# Tuning a nanobody against the RGS domain of mouse RGS22

The nanobody covers a mostly helical patch on the RGS domain of mouse Regulator of G-protein signaling 22. There, valine, proline and leucine side chains form a nonpolar surface beside serine and glutamate.

Target sequence: TFTDLLNNKLEFEHFRQFLESHSSSLDLMCWIDIEQFRRIIFKDQKQREEKSIYIKNKYLNKKYFFGPRSPASLHQQNQIMLLSGGWGRILHEQLDASVLVEIQKHVLNRLENVWLPLFLSSEQFASRQ

Starting nanobody: QLQLVESGGGLVQAGGSMRLSCAASGFSDILLMGWHRQAPGKQRELVAKIVVEYGIYDDSVKGRFTISRDNTKNTVYLQMNSLKVEDTAVYYCAAYEFRGSRLKRYWGQGTQVTVSS

A model of the two together, with the target as the first chain:
């Protein structure tokens, strides 16, 4: 499982390299960035705001989350858009933490149900077992 | 009884197209499916794999082959276009399913694809 992979730093690095070799590293990068956001304590409001804005700018655009290569279906993208308050708020305001958590769920789902199976079935992984 | 049955192989002229099918039966929860091929004197090599609707391909077939899956029938397809003589091989269906904590790979019997010039 993805949790098992997180607990094995060597295999996690192999997984990251696997994703990069398939031009698919954005899912993992997005998951990590949101996880880091979730670990910033509420007292550090400036850091939380800066990280939230960074995540928004990097991932919530038509090249990734709101585009054809999104981990979310079009319906799910529209639901995130509604939760975010629309393009105007996405473009000009920071996102609520609950929206970032919902985005992370979609990203995790693809990591676990698509990329992890492809990695576990690779000859490179099999050869190390 | 676990079974993978390939169909659709045969003889085709270079530049032509062919569609392979593989039906899986007896599996409880197939994680992913794929196609490998083995040319005479060579080792069996990956052609394509698919999980859900995401496919990955060997570089030699990118842009020419398309893998797809019908999850309601546990059937995987390989659409092969712009076929070349070097695509000649026995094509094997693969399915991957967990047995306990171990991911196990199952093979079909193979179907011959011959591309003539």
């Amino acid at each position: 499982t993805f949790t098992d992979l997180l607990n094995n730093k060597l295999e996690f690095e192999h997984f990251r390299q696997f994703l990069e070799s398939h031009s698919s590293s954005l899912d993992l990068m997005c998951w990590i960035d949101i996880e880091q956001f979730r670990r910033i304590i509420f007292k550090d409001q400036k850091q939380r705001e800066e990280k939230s804005i960074y995540i928004k700018n990097k991932y919530l655009n038509k090249k990734y989350f709101f585009g054809p290569r999104s981990p979310a279906s079009l319906h799910q993208q529209n639901q995130i858009m509604l939760l975010s308050g629309g393009w105007g708020r996405i473009l000009h305001e920071q996102l609520d933490a609950s929206v970032l958590v919902e985005i992370q769920k979609h990203v995790l789902n693809r990591l676990e149900n698509v990329w992890l199976p492809l990695f576990l079935s690779s000859e490179q992984f099999a050869s190390r077992q | 009884q676990l079974q993978l049955v390939e169909s659709g192989g045969g003889l085709v002229q270079a530049g032509g197209s062919m569609r392979l099918s593989c039906a899986a039966s007896g599996f409880s929860d197939i994680l992913l499916m794929g196609w490998h091929r083995q040319a005479p004197g060579k080792q069996r090599e990956l052609v394509a794999k698919i999980v859900v609707e995401y496919g990955i391909y060997d570089d030699s077939v990118k842009g020419r082959f398309t893998i797809s899956r019908d999850n309601t029938k546990n059937t995987v397809y390989l659409q092969m276009n712009s076929l070349k003589v070097e695509d000649t091989a026995v094509y094997y269906c693969a399915a991957y399913e967990f047995r306990g904590s171990r991911l196990k790979r199952y093979w079909g019997q193979g179907t011959q694809v011959t591309v003539s010039s």

Numbering is sequential along each chain rather than following an antibody scheme, and CDR1, CDR2 and CDR3 are the nanobody's binding loops. Every structure and binding outcome here is computed, and none is measured. Each variant is built from the running best and compared with it.

## K49Y

Q: What happens when tyrosine replaces Lys49 in the binder's CDR2?

A: Predicted affinity is far lower. Lys49 rests against target Leu118 and hydrogen-bonds to the backbone and side chain of target Ser121. With tyrosine, the model cannot place the binder reliably. A rigid ring probably cannot reproduce the bonds made by lysine's flexible, charged tip.

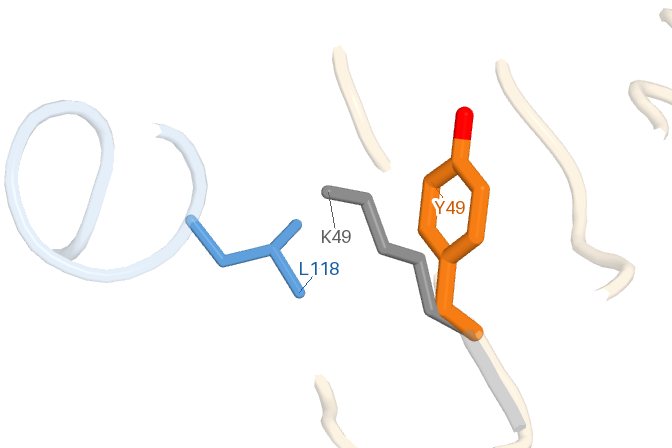
K49Y near target Leu118, with the old side chain gray, the new one orange and target residues blue. In every panel, a dashed line is a polar contact in that particular model; the discussion ignores those that don't recur across predictions.

## V51M/L103S/R105N

Q: How does the binder fare with methionine at 51 in CDR2, plus serine at 103 and asparagine at 105 in CDR3?

A: By the model, it is much less likely to bind. Originally, Val51 touches target Val114, Pro117 and Leu118, Leu103 meets target Leu120 and Ser121, and Arg105 forms a salt bridge with target Glu123. The variant has no dependable pose. Crowding, lost nonpolar contact or lost charge could each contribute.

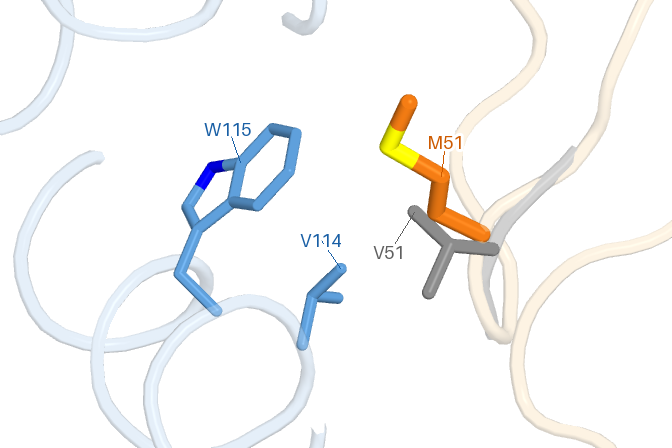
V51M with target Val114 and Trp115.

## L32V

Q: What does shortening Leu32 to valine in CDR1 do?

A: It is predicted to boost binding slightly, and this variant becomes the running best. Leucine contacts target Pro117 and Ser121, while valine keeps only Pro117. Binder Lys49 also gains a hydrogen bond to the backbone of target Leu118, so the smaller side chain may let its neighbors settle differently.

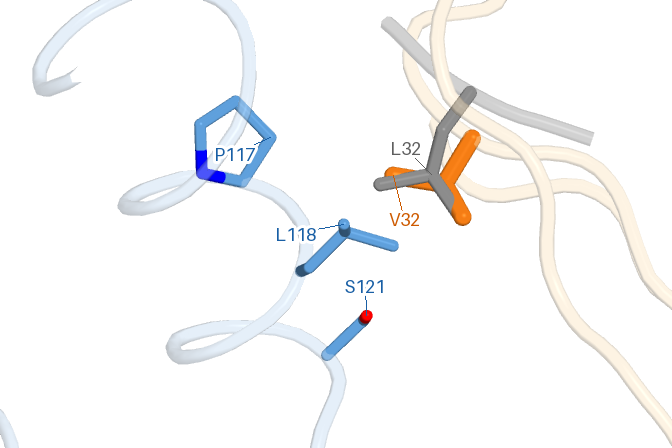
L32V with target Pro117, Leu118 and Ser121.

## Y54F

Q: Does it matter if Tyr54 in CDR2 loses its hydroxyl to become phenylalanine?

A: Predicted affinity is essentially unchanged, so tyrosine stays. In the running best, its ring lies against target Arg110 and Val114, whereas phenylalanine lies against Val114 and Trp115. Binder Lys49 trades its bond to the target's Leu118 backbone for packing against Ser121. The hydroxyl appears dispensable.

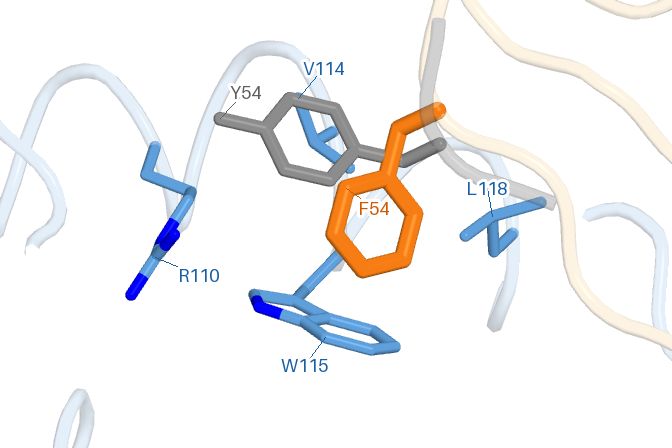
Y54F with target Arg110, Val114, Trp115 and Leu118.

## K49Y/V51S/Y96S

Q: What follows from tyrosine at 49 and serine at 51 in CDR2, together with serine at 96 in CDR3?

A: These swaps are predicted to diminish binding sharply. They remove Lys49's hydrogen-bonding tip, put a polar group where Val51 covers target Val114 and Leu118, and delete the Tyr96 ring that leans on target Ser121. No reliable pose emerges. K49Y is already damaging alone, so the serines' share is unclear.

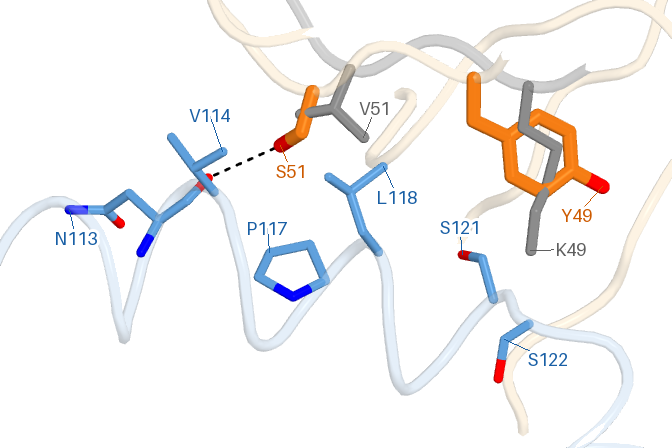
V51S and K49Y with target residues including Val114, Pro117, Leu118 and Ser121.

## Y96N

Q: And if the only swap is Tyr96 to asparagine in CDR3?

A: Predicted affinity is again far lower. Tyrosine sits against target Ser121, and with asparagine the model finds no convincing arrangement. The large ring may fill space or brace the loop in a way that a short amide cannot.

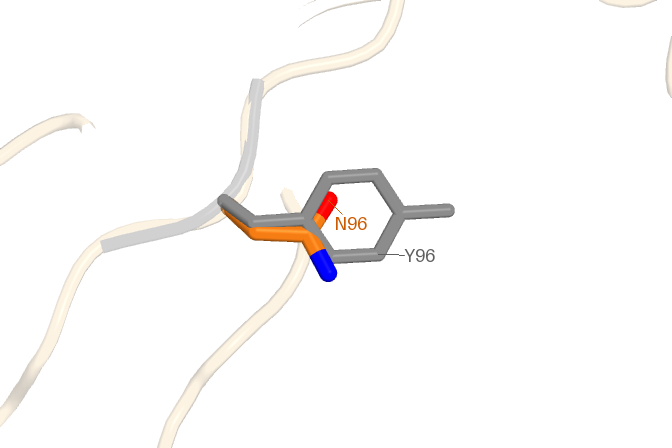
Y96N, with no target residue near enough to draw.

## Y54Q

Q: How does glutamine compare with Tyr54 in CDR2?

A: The model rates this variant less likely to bind. Tyrosine packs against target Arg110 and Val114, while glutamine hydrogen-bonds to Arg110 and touches Val114 and Trp115. These contacts do not explain the decline, a reminder that a new hydrogen bond guarantees nothing.

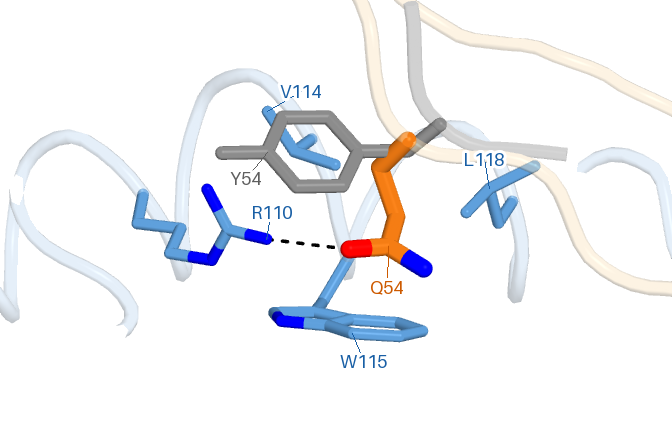
Y54Q with target Arg110, Val114, Trp115 and Leu118.

## Y54F/L103F/R105N

Q: What comes of phenylalanines at 54 in CDR2 and 103 in CDR3, along with asparagine at 105?

A: Predicted affinity falls steeply, and the binder's placement becomes uncertain. Since Y54F alone is neutral, suspicion falls on CDR3. A ring may fit poorly where Leu103 meets target Leu120 and Ser121, and uncharged asparagine cannot keep Arg105's salt bridge to target Glu123. This variant cannot separate those effects.

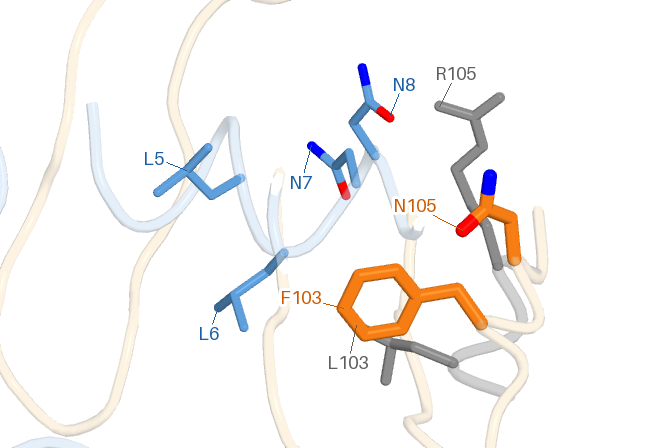
L103F and R105N with target Leu5, Leu6, Asn7 and Asn8.

## L31A/V51A/Y54E

Q: What comes of alanines at 31 in CDR1 and 51 in CDR2, along with glutamate at 54?

A: Predicted affinity is far higher, and all three swaps join L32V in the running best. Though smaller, Ala31 still touches target Pro117, and Ala51 still touches target Val114 and Leu118. Glu54 turns tyrosine's packing against target Arg110 into a salt bridge, keeps Val114 and adds Trp115.

Elsewhere, binder Val32 now reaches target Leu118, and binder Phe98 reaches target Leu120. Smaller side chains may let the loops sit more snugly against the helix, but no single swap can take the credit.

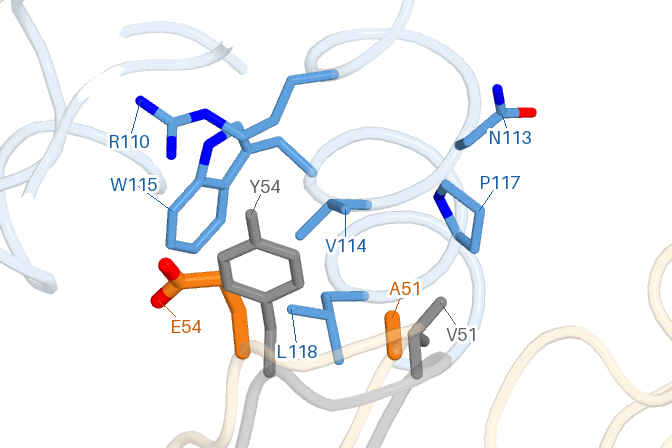
V51A and Y54E with target residues including Arg110, Val114, Trp115 and Leu118.

## S28T

Q: What is the effect of threonine in place of Ser28 in CDR1?

A: Predicted binding holds about level, and the swap is not kept. Neither residue has a lasting contact with the target. Farther off, binder Glu54 gains a salt bridge with target Arg69, while binder Ile56 loses touch with target Leu118.

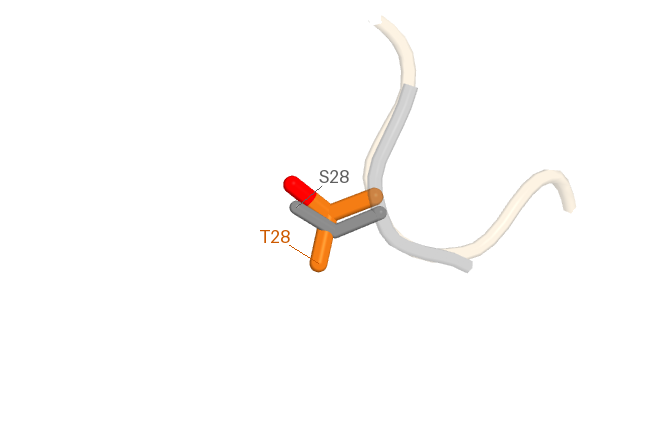
S28T, with no target residue near enough to draw.

## E54F

Q: What if Glu54 in CDR2 becomes phenylalanine?

A: By the model, the variant is about as likely to bind, so glutamate remains. Phenylalanine gives up the salt bridge to target Arg110 but keeps contact with Val114 and Trp115, and binder Phe98 picks up target Pro117. Either the bridge adds little or nonpolar packing makes up for it.

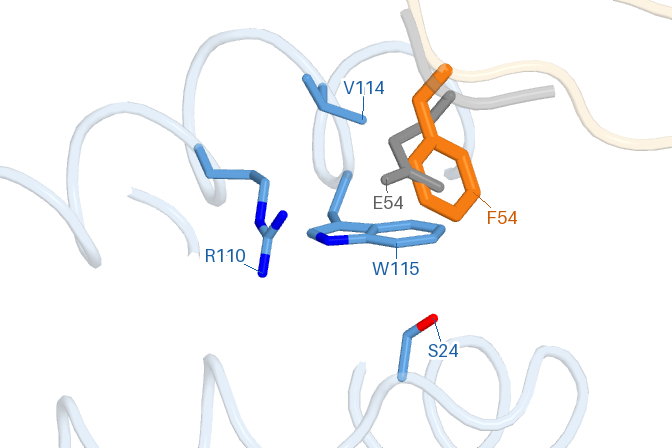
E54F with target Ser24, Arg110, Val114 and Trp115.

## V32M/A51P/V52G

Q: How does the binder respond to methionine at 32 in CDR1, with proline at 51 and glycine at 52 in CDR2?

A: The combination is predicted to diminish binding greatly. In the running best, Val32 meets target Pro117 and Leu118, Ala51 meets target Val114 and Leu118, and Val52 meets target Asn113 and Val114. The variant yields no trustworthy pose. Methionine may crowd the helix, while rigid proline beside flexible glycine could reshape CDR2.

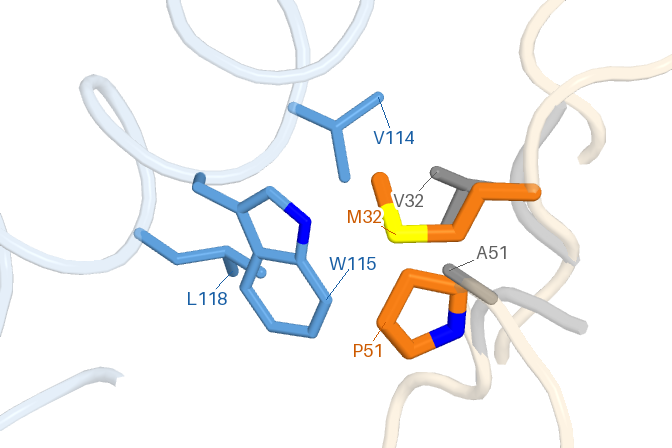
A51P and V32M with target Val114, Trp115 and Leu118.

## F98R

Q: What happens when arginine replaces Phe98 in CDR3?

A: Predicted affinity is higher, and the swap enters the running best. Phenylalanine rests on target Leu120, whereas arginine only grazes target Glu112, Asn113 and Pro117. Such faint contacts do not account for the gain, although a positive charge near Glu112 might help.

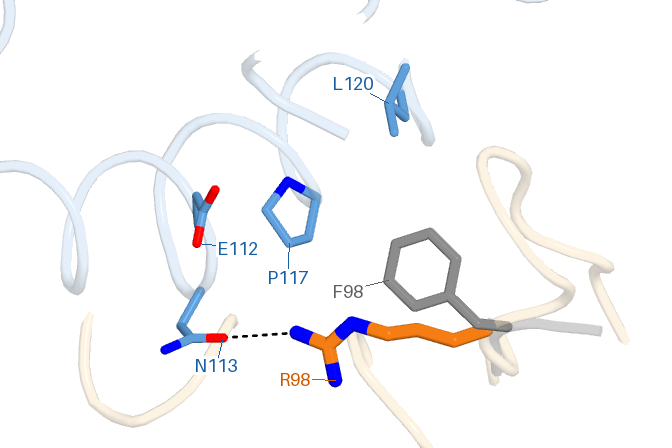
F98R with target Glu112, Asn113, Pro117 and Leu120.

## K49L/Y96G/R105K

Q: Where do leucine at 49 in CDR2, and glycine at 96 and lysine at 105 in CDR3, leave the design?

A: It is much less likely to bind, by the model. Leu49 touches target Ser121 but lacks lysine's hydrogen bonds, and Gly96 loses tyrosine's contact with that serine. Lys105, though still positive, merely brushes target Ser121 instead of pairing with Glu123. Binder Val32 also parts from target Pro117 and Leu118, and binder Val52 from target Asn113. A salt bridge gained between binder Glu54 and target Arg110 apparently cannot compensate.

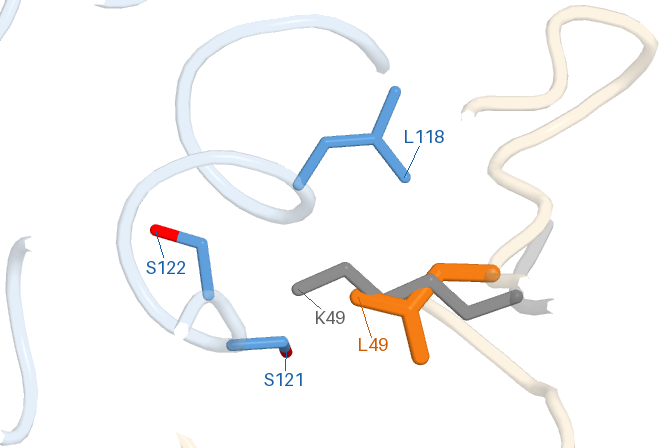
K49L with target Leu118, Ser121 and Ser122.

## L31A/L32V/V51A/Y54E/F98R

The overall best design carries these five swaps. Its predicted affinity is far higher than that of the start, and its interface is modelled with confidence.

Final nanobody: QLQLVESGGGLVQAGGSMRLSCAASGFSDIAVMGWHRQAPGKQRELVAKIAVEEGIYDDSVKGRFTISRDNTKNTVYLQMNSLKVEDTAVYYCAAYERRGSRLKRYWGQGTQVTVSS

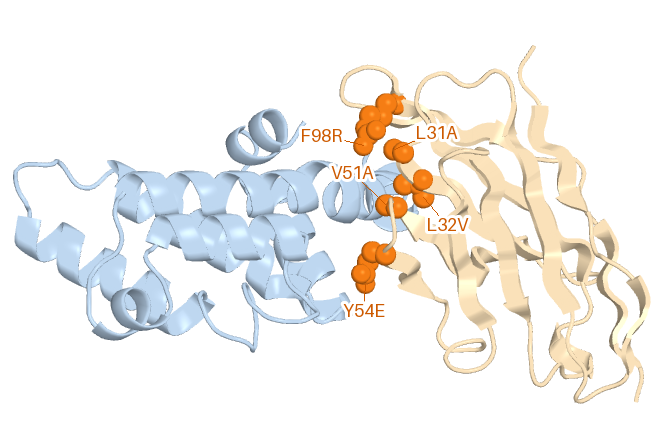
The whole final complex, with the target pale blue, the binder pale orange and side chains that differ from the start as orange spheres.

## What this target wants

The predictions favor compact nonpolar side chains over the target's Val114, Pro117 and Leu118, supplied here by binder Ala31, Val32, Ala51 and Val52. Around target Ser121, they favor a hydrogen-bonding lysine at binder position 49 and a tyrosine at 96, each supported by a single-swap variant. Binder Leu103 against target Leu120 and binder Arg105 paired with target Glu123 also seem worth keeping, though they are only changed in combination.

Binder position 54 is more tolerant. Phenylalanine matches both tyrosine and glutamate, and in the final model Glu54 lies against target Val114 and Trp115 without its salt bridge. At binder position 98, arginine is preferred to phenylalanine.

The predictions disfavor tyrosine at 49, asparagine at 96 and glutamine at 54. They also argue against combinations that strip away the polar contacts with target Ser121 and Glu123, or that bring methionine or proline into the compact positions facing the helix.